Interviewer: The target is an SgcJ/EcaC family oxidoreductase from Modestobacter.

Target sequence: MTGAPADRPRAAIGPVPDDVAEAVTAVLAGIQSGFNAKTPGTSMGGFLADAVSVSPDGRQTSGGHELTEYHQHRLTGPARHWRIQQEVQQLALVDEDTVVADVHQRMQTPEGDFTNRGTAVLVRRAGEWWIARFHNTRATGG

Starting binder: MEELFEEIIREIERERGGKPFSEAGREQLRRMLEIYLRSNPNASPEEIREFLEFLSNQAIRRFP

Co-folded model of the target and the binder:
Amino acid sequence: MTGAPADRPRAAIGPVPDDVAEAVTAVLAGIQSGFNAKTPGTSMGGFLADAVSVSPDGRQTSGGHELTEYHQHRLTGPARHWRIQQEVQQLALVDEDTVVADVHQRMQTPEGDFTNRGTAVLVRRAGEWWIARFHNTRATGG
Amino acid sequence: MEELFEEIIREIERERGGKPFSEAGREQLRRMLEIYLRSNPNASPEEIREFLEFLSNQAIRRFP
């Protein structure tokens, strides 16, 4: 362990409680379930009404309705035969009602497999966890 | 539907050594099922079980 944690504060306020981890990972798992079933209502259903997502090509989509429509188009067209395997790599509880998640997505396509690396920001609202932001990037070295 | 949900949750808890889901985890799974059913109104009990089992495998993971 390096000896310099006193030089900079940490993002995480402490370990992620089990109940928070359970709820957050369930929300994120909906993305894989809906993507593979080609049901964008399921894949995007855990996103806030004003959520913002950035796809690996840099396209920004704002709003739960727009996200669902965009994914409907992709899942019935260019990505209709793609499957994902998503794994949450790390969770950071950055305050009581905010979690940042690091996510890997392994994409299987007819043209070959590739990996995306995503960052999700989740917030608790009225006792429920929601995705506020999802920023995704195609991994070039993987 | 609530009876099926509770039955499936009990089965998953049993498969995982009897550890109950937290109230927050259980409520999140219920919400995700409601969302799923809007897109899958004719889902069979087996399809619902597979959906919940998949989500719960992620929800049971521990993180440092």

Designer: Every structure and binding outcome here comes from computation, not measurement.

Interviewer: Before I put the binder mutation Lys19 to Arg on the order sheet, does it hurt binding?

Designer: No, it's predicted to be essentially neutral. In this loop, lysine only grazes the target's Asp18, while arginine forms a salt bridge with its Glu22. Farther away, binder Ile60 gains a contact and Phe63 loses some packing. The starting design stays as the baseline.

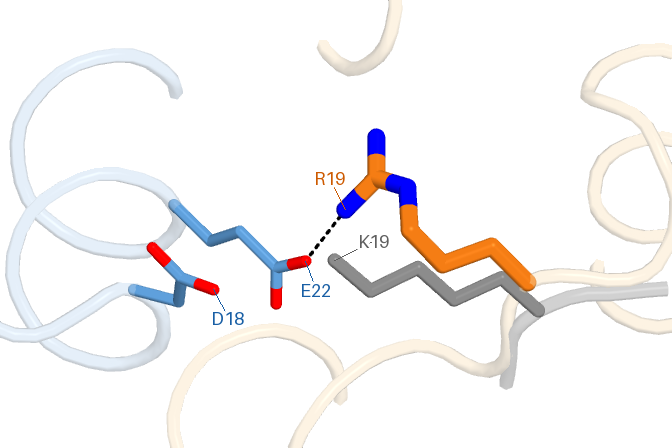
Lys19 to Arg, with the old side chain in gray, the new one in orange and the target's Asp18 and Glu22 in blue. Dashes in these pictures mark polar contacts in a single prediction; the text counts only contacts that most of the models share.

Interviewer: Would you expect Arg61 to Lys to loosen the binder's hold?

Designer: No, the modelled hold is about the same. Arg61, in the binder's tail, makes a salt bridge with the target's Glu87 and a hydrogen bond to its Val88 backbone. Lysine keeps only the salt bridge, which suggests the hydrogen bond is dispensable.

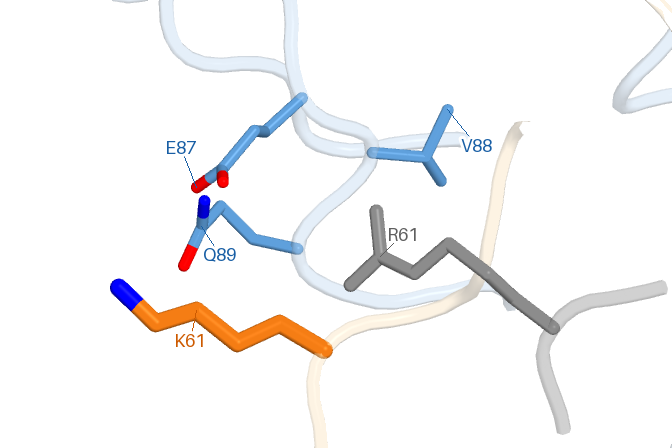
Arg61 to Lys near target Glu87, Val88 and Gln89, with the old binder overlaid on the new pose.

Interviewer: Relative to the baseline, would Arg62 to Lys raise or lower binding?

Designer: Neither, by the prediction. This tail arginine has no lasting partner, and lysine finds a salt bridge with the target's Asp18. Exposed charge pairs often add little, perhaps because water already satisfies both groups.

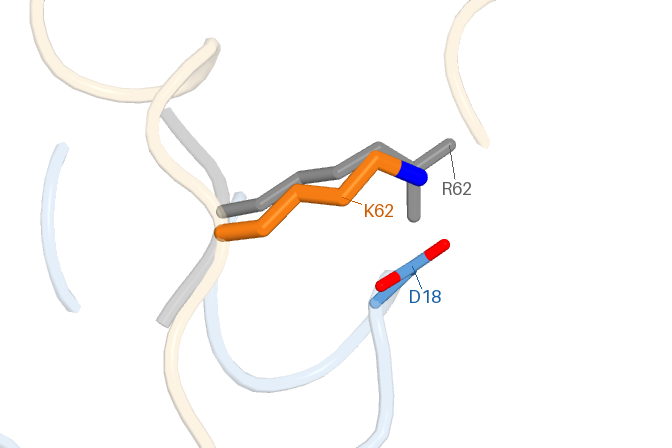
Arg62 to Lys beside target Asp18.

Interviewer: What is the expected affinity change for Gln58 to His?

Designer: A predicted decrease. Gln58, on the binder's third helix, rests against Ala29 on a target helix. The histidine variant has no reliable placement, so I can only infer that a stiff ring fits less well than flexible glutamine. Gln58 stays.

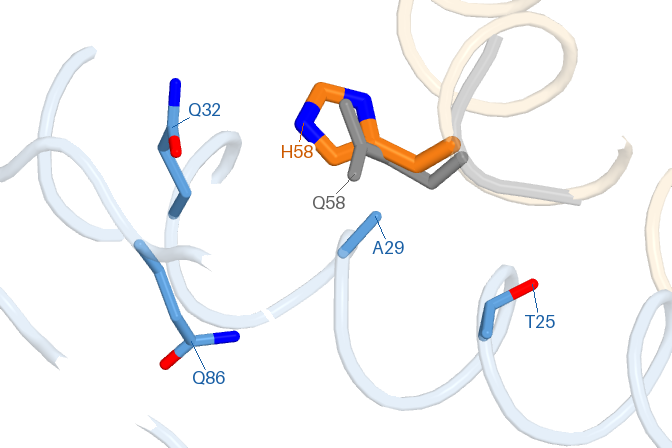
Gln58 to His with target Thr25, Ala29, Gln32 and Gln86.

Interviewer: Excuse the basic question, but what does Arg31 to Tyr do to affinity?

Designer: It reduces the predicted affinity. From the second helix, Arg31 lies against the target's Glu128 and Trp130, pairs with the Glu128 charge and hydrogen-bonds to the Trp129 backbone. The variant's pose is uncertain, but tyrosine cannot make that salt bridge, a plausible reason for the loss.

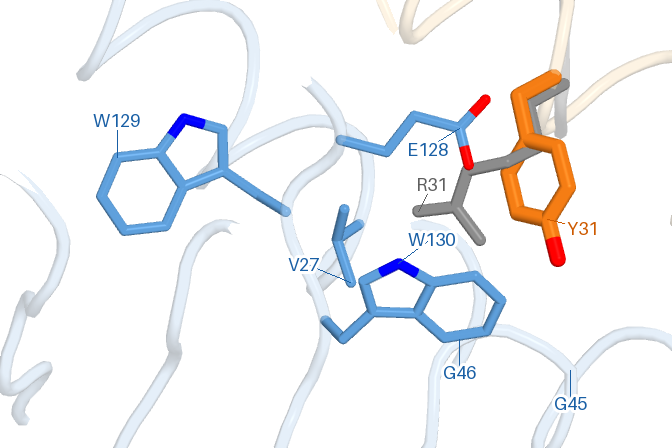
Arg31 to Tyr with target Val27, Gly45, Glu128, Trp129 and Trp130.

Interviewer: Is Gln28 to Asn favourable or unfavourable for binding?

Designer: Unfavourable, as modelled. Gln28, also on the second helix, touches the target's Ala23 and Val27 and hydrogen-bonds to its Trp129 backbone. Asparagine holds the same amide closer to the helix, where it may fit awkwardly, but there is no dependable pose to check.

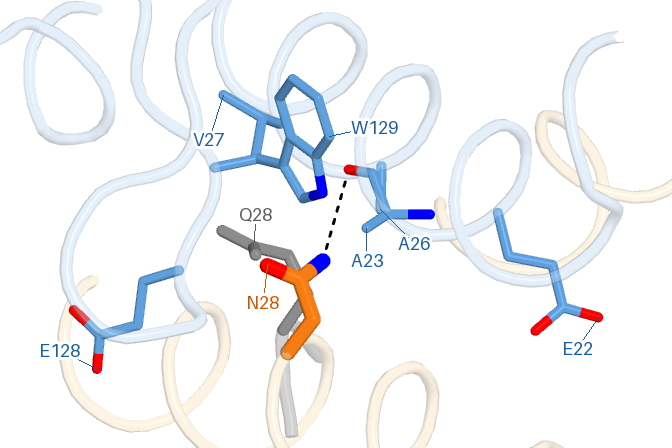
Gln28 to Asn with target Ala23, Ala26, Val27 and Trp129.

Interviewer: Before I order Gln58 to Ser, does it hurt binding?

Designer: Yes, predicted binding suffers badly, and the complex no longer settles into a trustworthy arrangement. Serine may be too short to cover the target's Ala29. Taken with histidine, this suggests that glutamine's reach and flexibility both matter here.

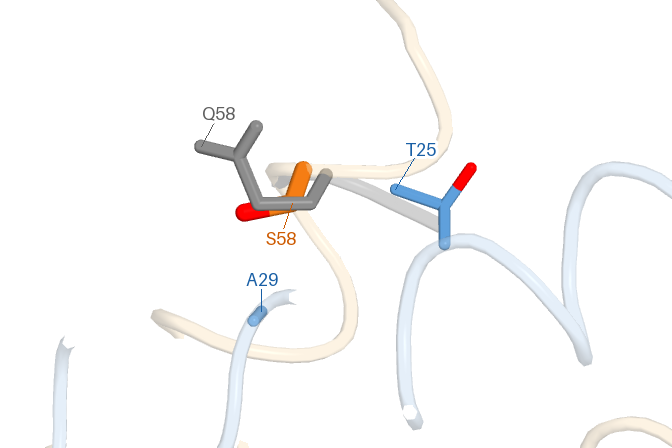
Gln58 to Ser with target Thr25 and Ala29.

Interviewer: Would Pro64 to Tyr loosen the hold?

Designer: No, the computed hold hardly changes. The terminal proline just brushes the target's Val16, Gln90 and Leu91, and tyrosine finds no stable contact. Binder Ile60 picks up target Val88 while Phe63 lets go of target Thr25. The baseline keeps its proline.

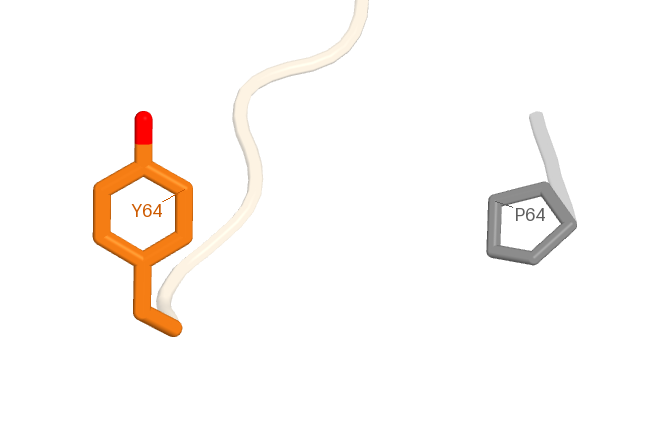
Pro64 to Tyr, with the old binder overlaid on the new pose and no target residue near enough to draw.

Interviewer: Would Arg61 to Tyr raise or lower binding?

Designer: Lower it, the prediction says, and the pose becomes uncertain. Arginine and lysine can both pair with the target's Glu87, and tyrosine cannot. I infer that positive charge is the useful feature in this baseline.

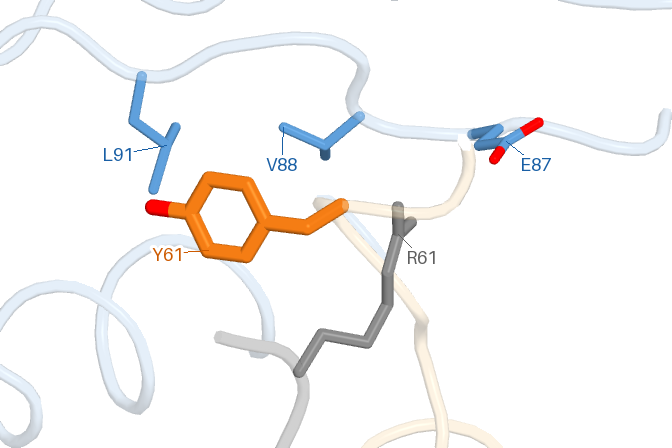
Arg61 to Tyr near target Glu87, Val88 and Leu91, with the variant overlaid on the earlier design's pose.

Interviewer: What affinity change do you expect from Glu27 to Ser?

Designer: A predicted increase. Glu27, on the second helix, has no persistent target contact, and serine only skims the target's Glu128. Binder Phe63 also slips off target Thr25. The contacts hardly explain the gain, but removing a negative charge near Glu128 may relieve repulsion. Ser27 enters the baseline.

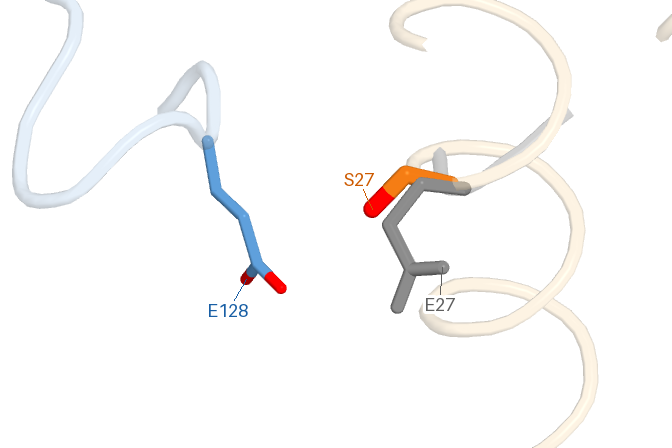
Glu27 to Ser beside target Glu128.

Interviewer: What does Phe51 to Trp do to affinity?

Designer: It sharply reduces the computed affinity. Phe51, on the third helix, sits against the target's Ser33. Tryptophan gives no credible pose, so crowding by its larger ring is only my inference. Phe51 stays.

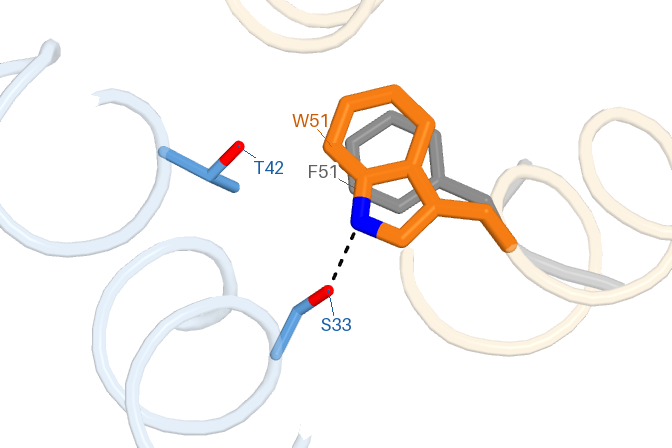
Phe51 to Trp with target Ser33 and Thr42.

Interviewer: With Ser27 in place, is Lys19 to Arg favourable or unfavourable?

Designer: Neither; it again looks neutral in the prediction. Lysine grazes the target's Asp18, and this time arginine holds no steady partner. The earlier salt bridge with target Glu22 doesn't recur, so it was probably incidental. Lys19 remains.

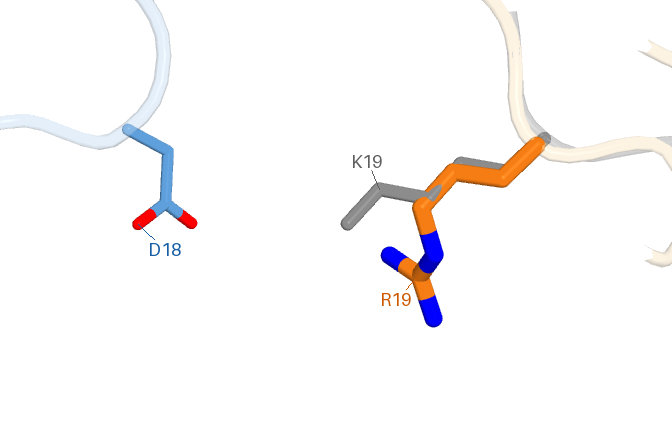
Lys19 to Arg beside target Asp18.

Interviewer: Before Leu55 to Val goes on the order sheet, does it hurt binding?

Designer: No, the predicted effect is negligible. Both residues pack from the third helix onto the target's Ala26 and Ala29, so a smaller hydrophobic side chain seems sufficient. With nothing gained, the baseline keeps leucine.

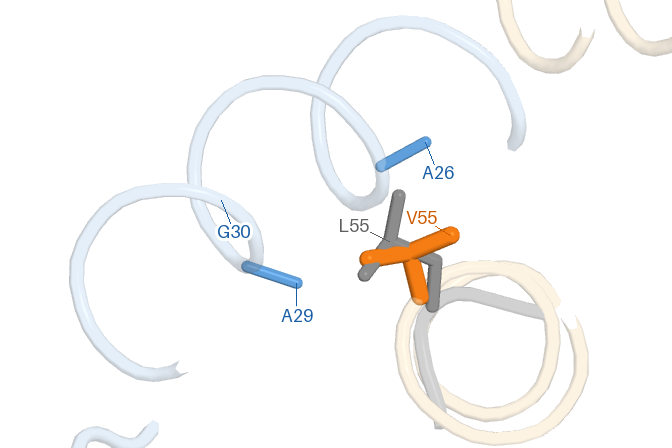
Leu55 to Val with target Ala26, Ala29 and Gly30.

Interviewer: Would you expect Leu29 to Phe to loosen the hold?

Designer: No, it tightens the modelled hold. From the second helix, leucine scarcely reaches the target's Ala26, while phenylalanine packs against it, probably filling the space above that small side chain. Binder Phe21 also settles onto target Glu22 and Phe63 regains target Thr25, though binder Arg16 loses a salt bridge with Glu22. Phe29 joins Ser27 in the baseline.

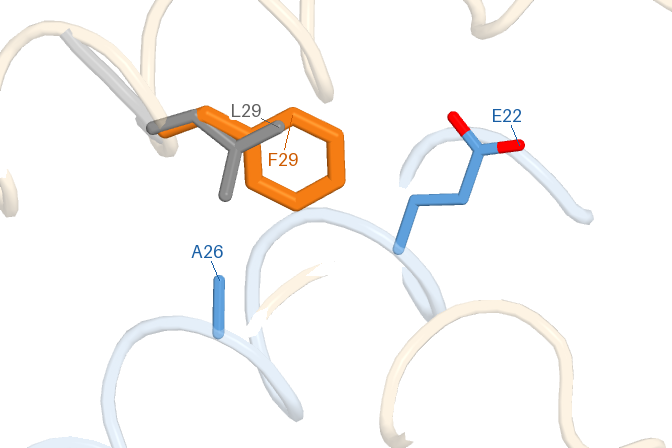
Leu29 to Phe with target Glu22 and Ala26.

Interviewer: Would Ser22 to Asn raise or lower binding?

Designer: Lower it, according to the prediction. Ser22, in the loop before the second helix, touches the target's Asp19 and makes two hydrogen bonds to its Glu22, one involving backbone. Asparagine keeps all that and adds packing on Glu22, so the contacts don't explain the drop. Serine stays.

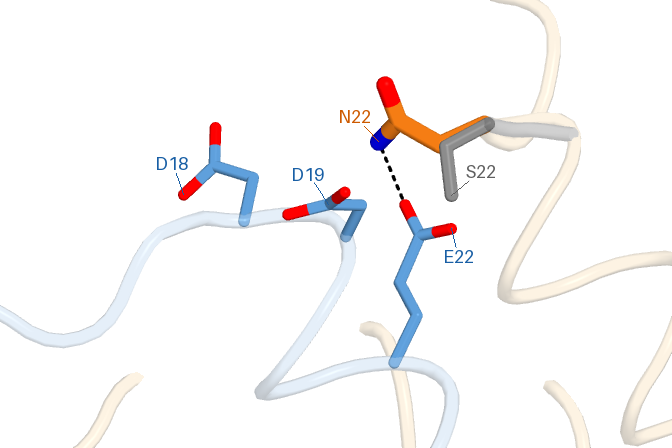
Ser22 to Asn with target Asp18, Asp19 and Glu22.

Interviewer: What is the expected affinity change for Leu55 to Glu?

Designer: A large predicted decrease. Leucine covers the target's Ala26. Glutamate shifts onto the target's Ala29 and hydrogen-bonds to its Gly30 backbone and Ser33. Those bonds probably cannot repay the cost of burying a charge on a patch that accepts leucine or valine.

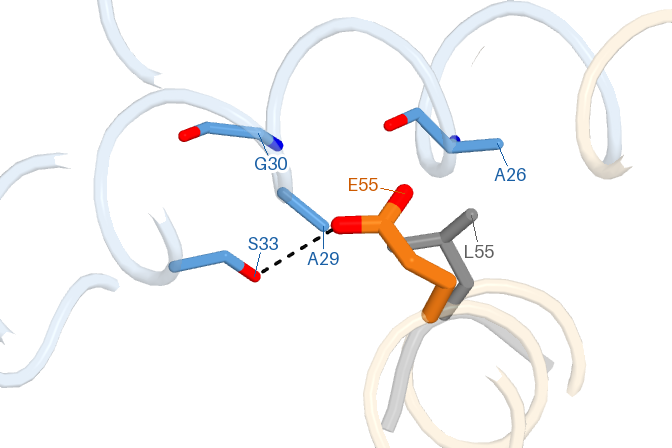
Leu55 to Glu with target Ala26, Ala29, Gly30 and Ser33.

Interviewer: And what does Ser39 to Gln do to affinity?

Designer: It reduces it in the model. At the end of the second helix, Ser39 touches the target's Thr39 and hydrogen-bonds to its Thr42 backbone. Glutamine keeps the Thr39 contact but touches and bonds to target Gly41 instead, and binder Leu55 loses target Ala26. The longer side chain may nudge the binder out of position, so serine stays.

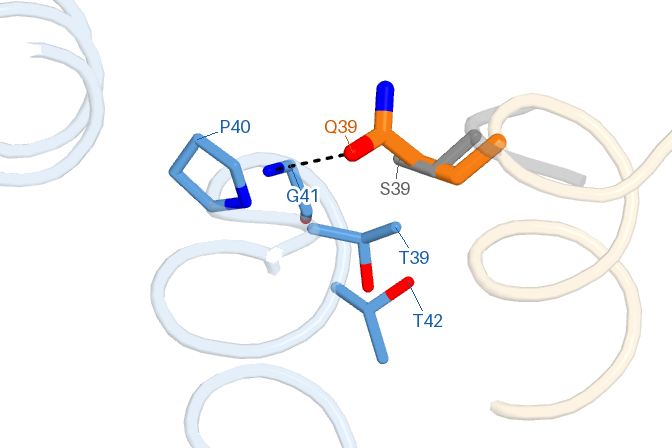
Ser39 to Gln with target Thr39, Pro40, Gly41 and Thr42.

Interviewer: Is Gln28 to Thr favourable or unfavourable?

Designer: Favourable, as computed. Threonine keeps the target's Ala23 but gives up its Val27 and the bond to its Trp129 backbone. Meanwhile, binder Gln58 gains packing on target Thr25, and binder Ala59 gains a backbone hydrogen bond with it. A compact residue may let the helices seat better. Asparagine's loss, on an earlier baseline, suggests that shortening alone isn't enough if the amide remains. Thr28 is carried forward.

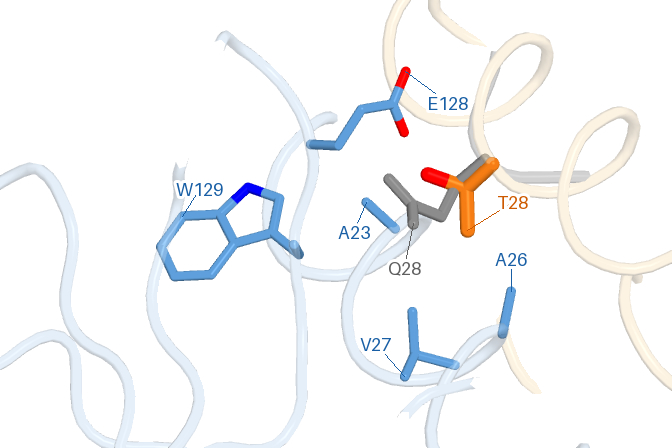
Gln28 to Thr with target Ala23, Ala26, Val27, Glu128 and Trp129.

Interviewer: Before I order Thr28 to Ala, does it hurt binding?

Designer: No, it's predicted to be about neutral. Alanine still touches the target's Ala23, although binder Leu55 loses target Ala26. Threonine's hydroxyl therefore seems unnecessary, and the baseline stays as it is.

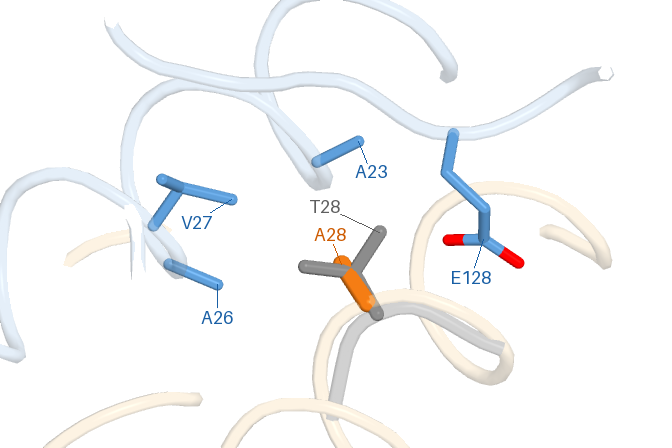
Thr28 to Ala with target Ala23, Ala26, Val27 and Glu128.

Interviewer: Which design comes out best overall?

Designer: The one carrying Glu27 to Ser, Gln28 to Thr and Leu29 to Phe. Its predicted binding is far better than the starting design's, and its modelled interface is confident, with Ser27 now hydrogen-bonded to the target's Glu128.

Final binder: MEELFEEIIREIERERGGKPFSEAGRSTFRRMLEIYLRSNPNASPEEIREFLEFLSNQAIRRFP

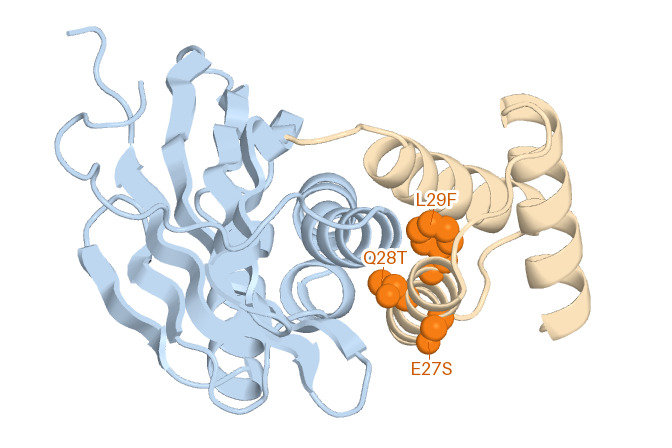
The whole final complex, with the target in pale blue, the binder in pale orange and the side chains that differ from the start as orange spheres.

Interviewer: So what does this target want from a binder?

Designer: The predictions favour close packing along the target helix from Ala23 to Ser33, which is rich in small residues. On the binder, that means phenylalanine at 29 and 51, leucine or valine at 55, glutamine at 58, and compact threonine or alanine at 28. Binder Met32, Ile35, Phe54 and Phe63 also pack against the target, but no step tests them.

Around that core, they favour Arg31 against the target's Glu128 and Trp129 backbone, an uncharged serine nearby at 27, and serines at 22 and 39. Positive charge at 61 looks useful in the starting design, though its salt bridge is absent from the final model. The mutations at 19, 62 and 64 make little predicted difference.

They disfavour negative charge at 27 or 55, tryptophan at 51, tyrosine at 31 or 61, histidine or serine at 58, and amide side chains at 22, 28 or 39. Against this target, a good fit appears to count for more than an extra hydrogen bond or exposed salt bridge.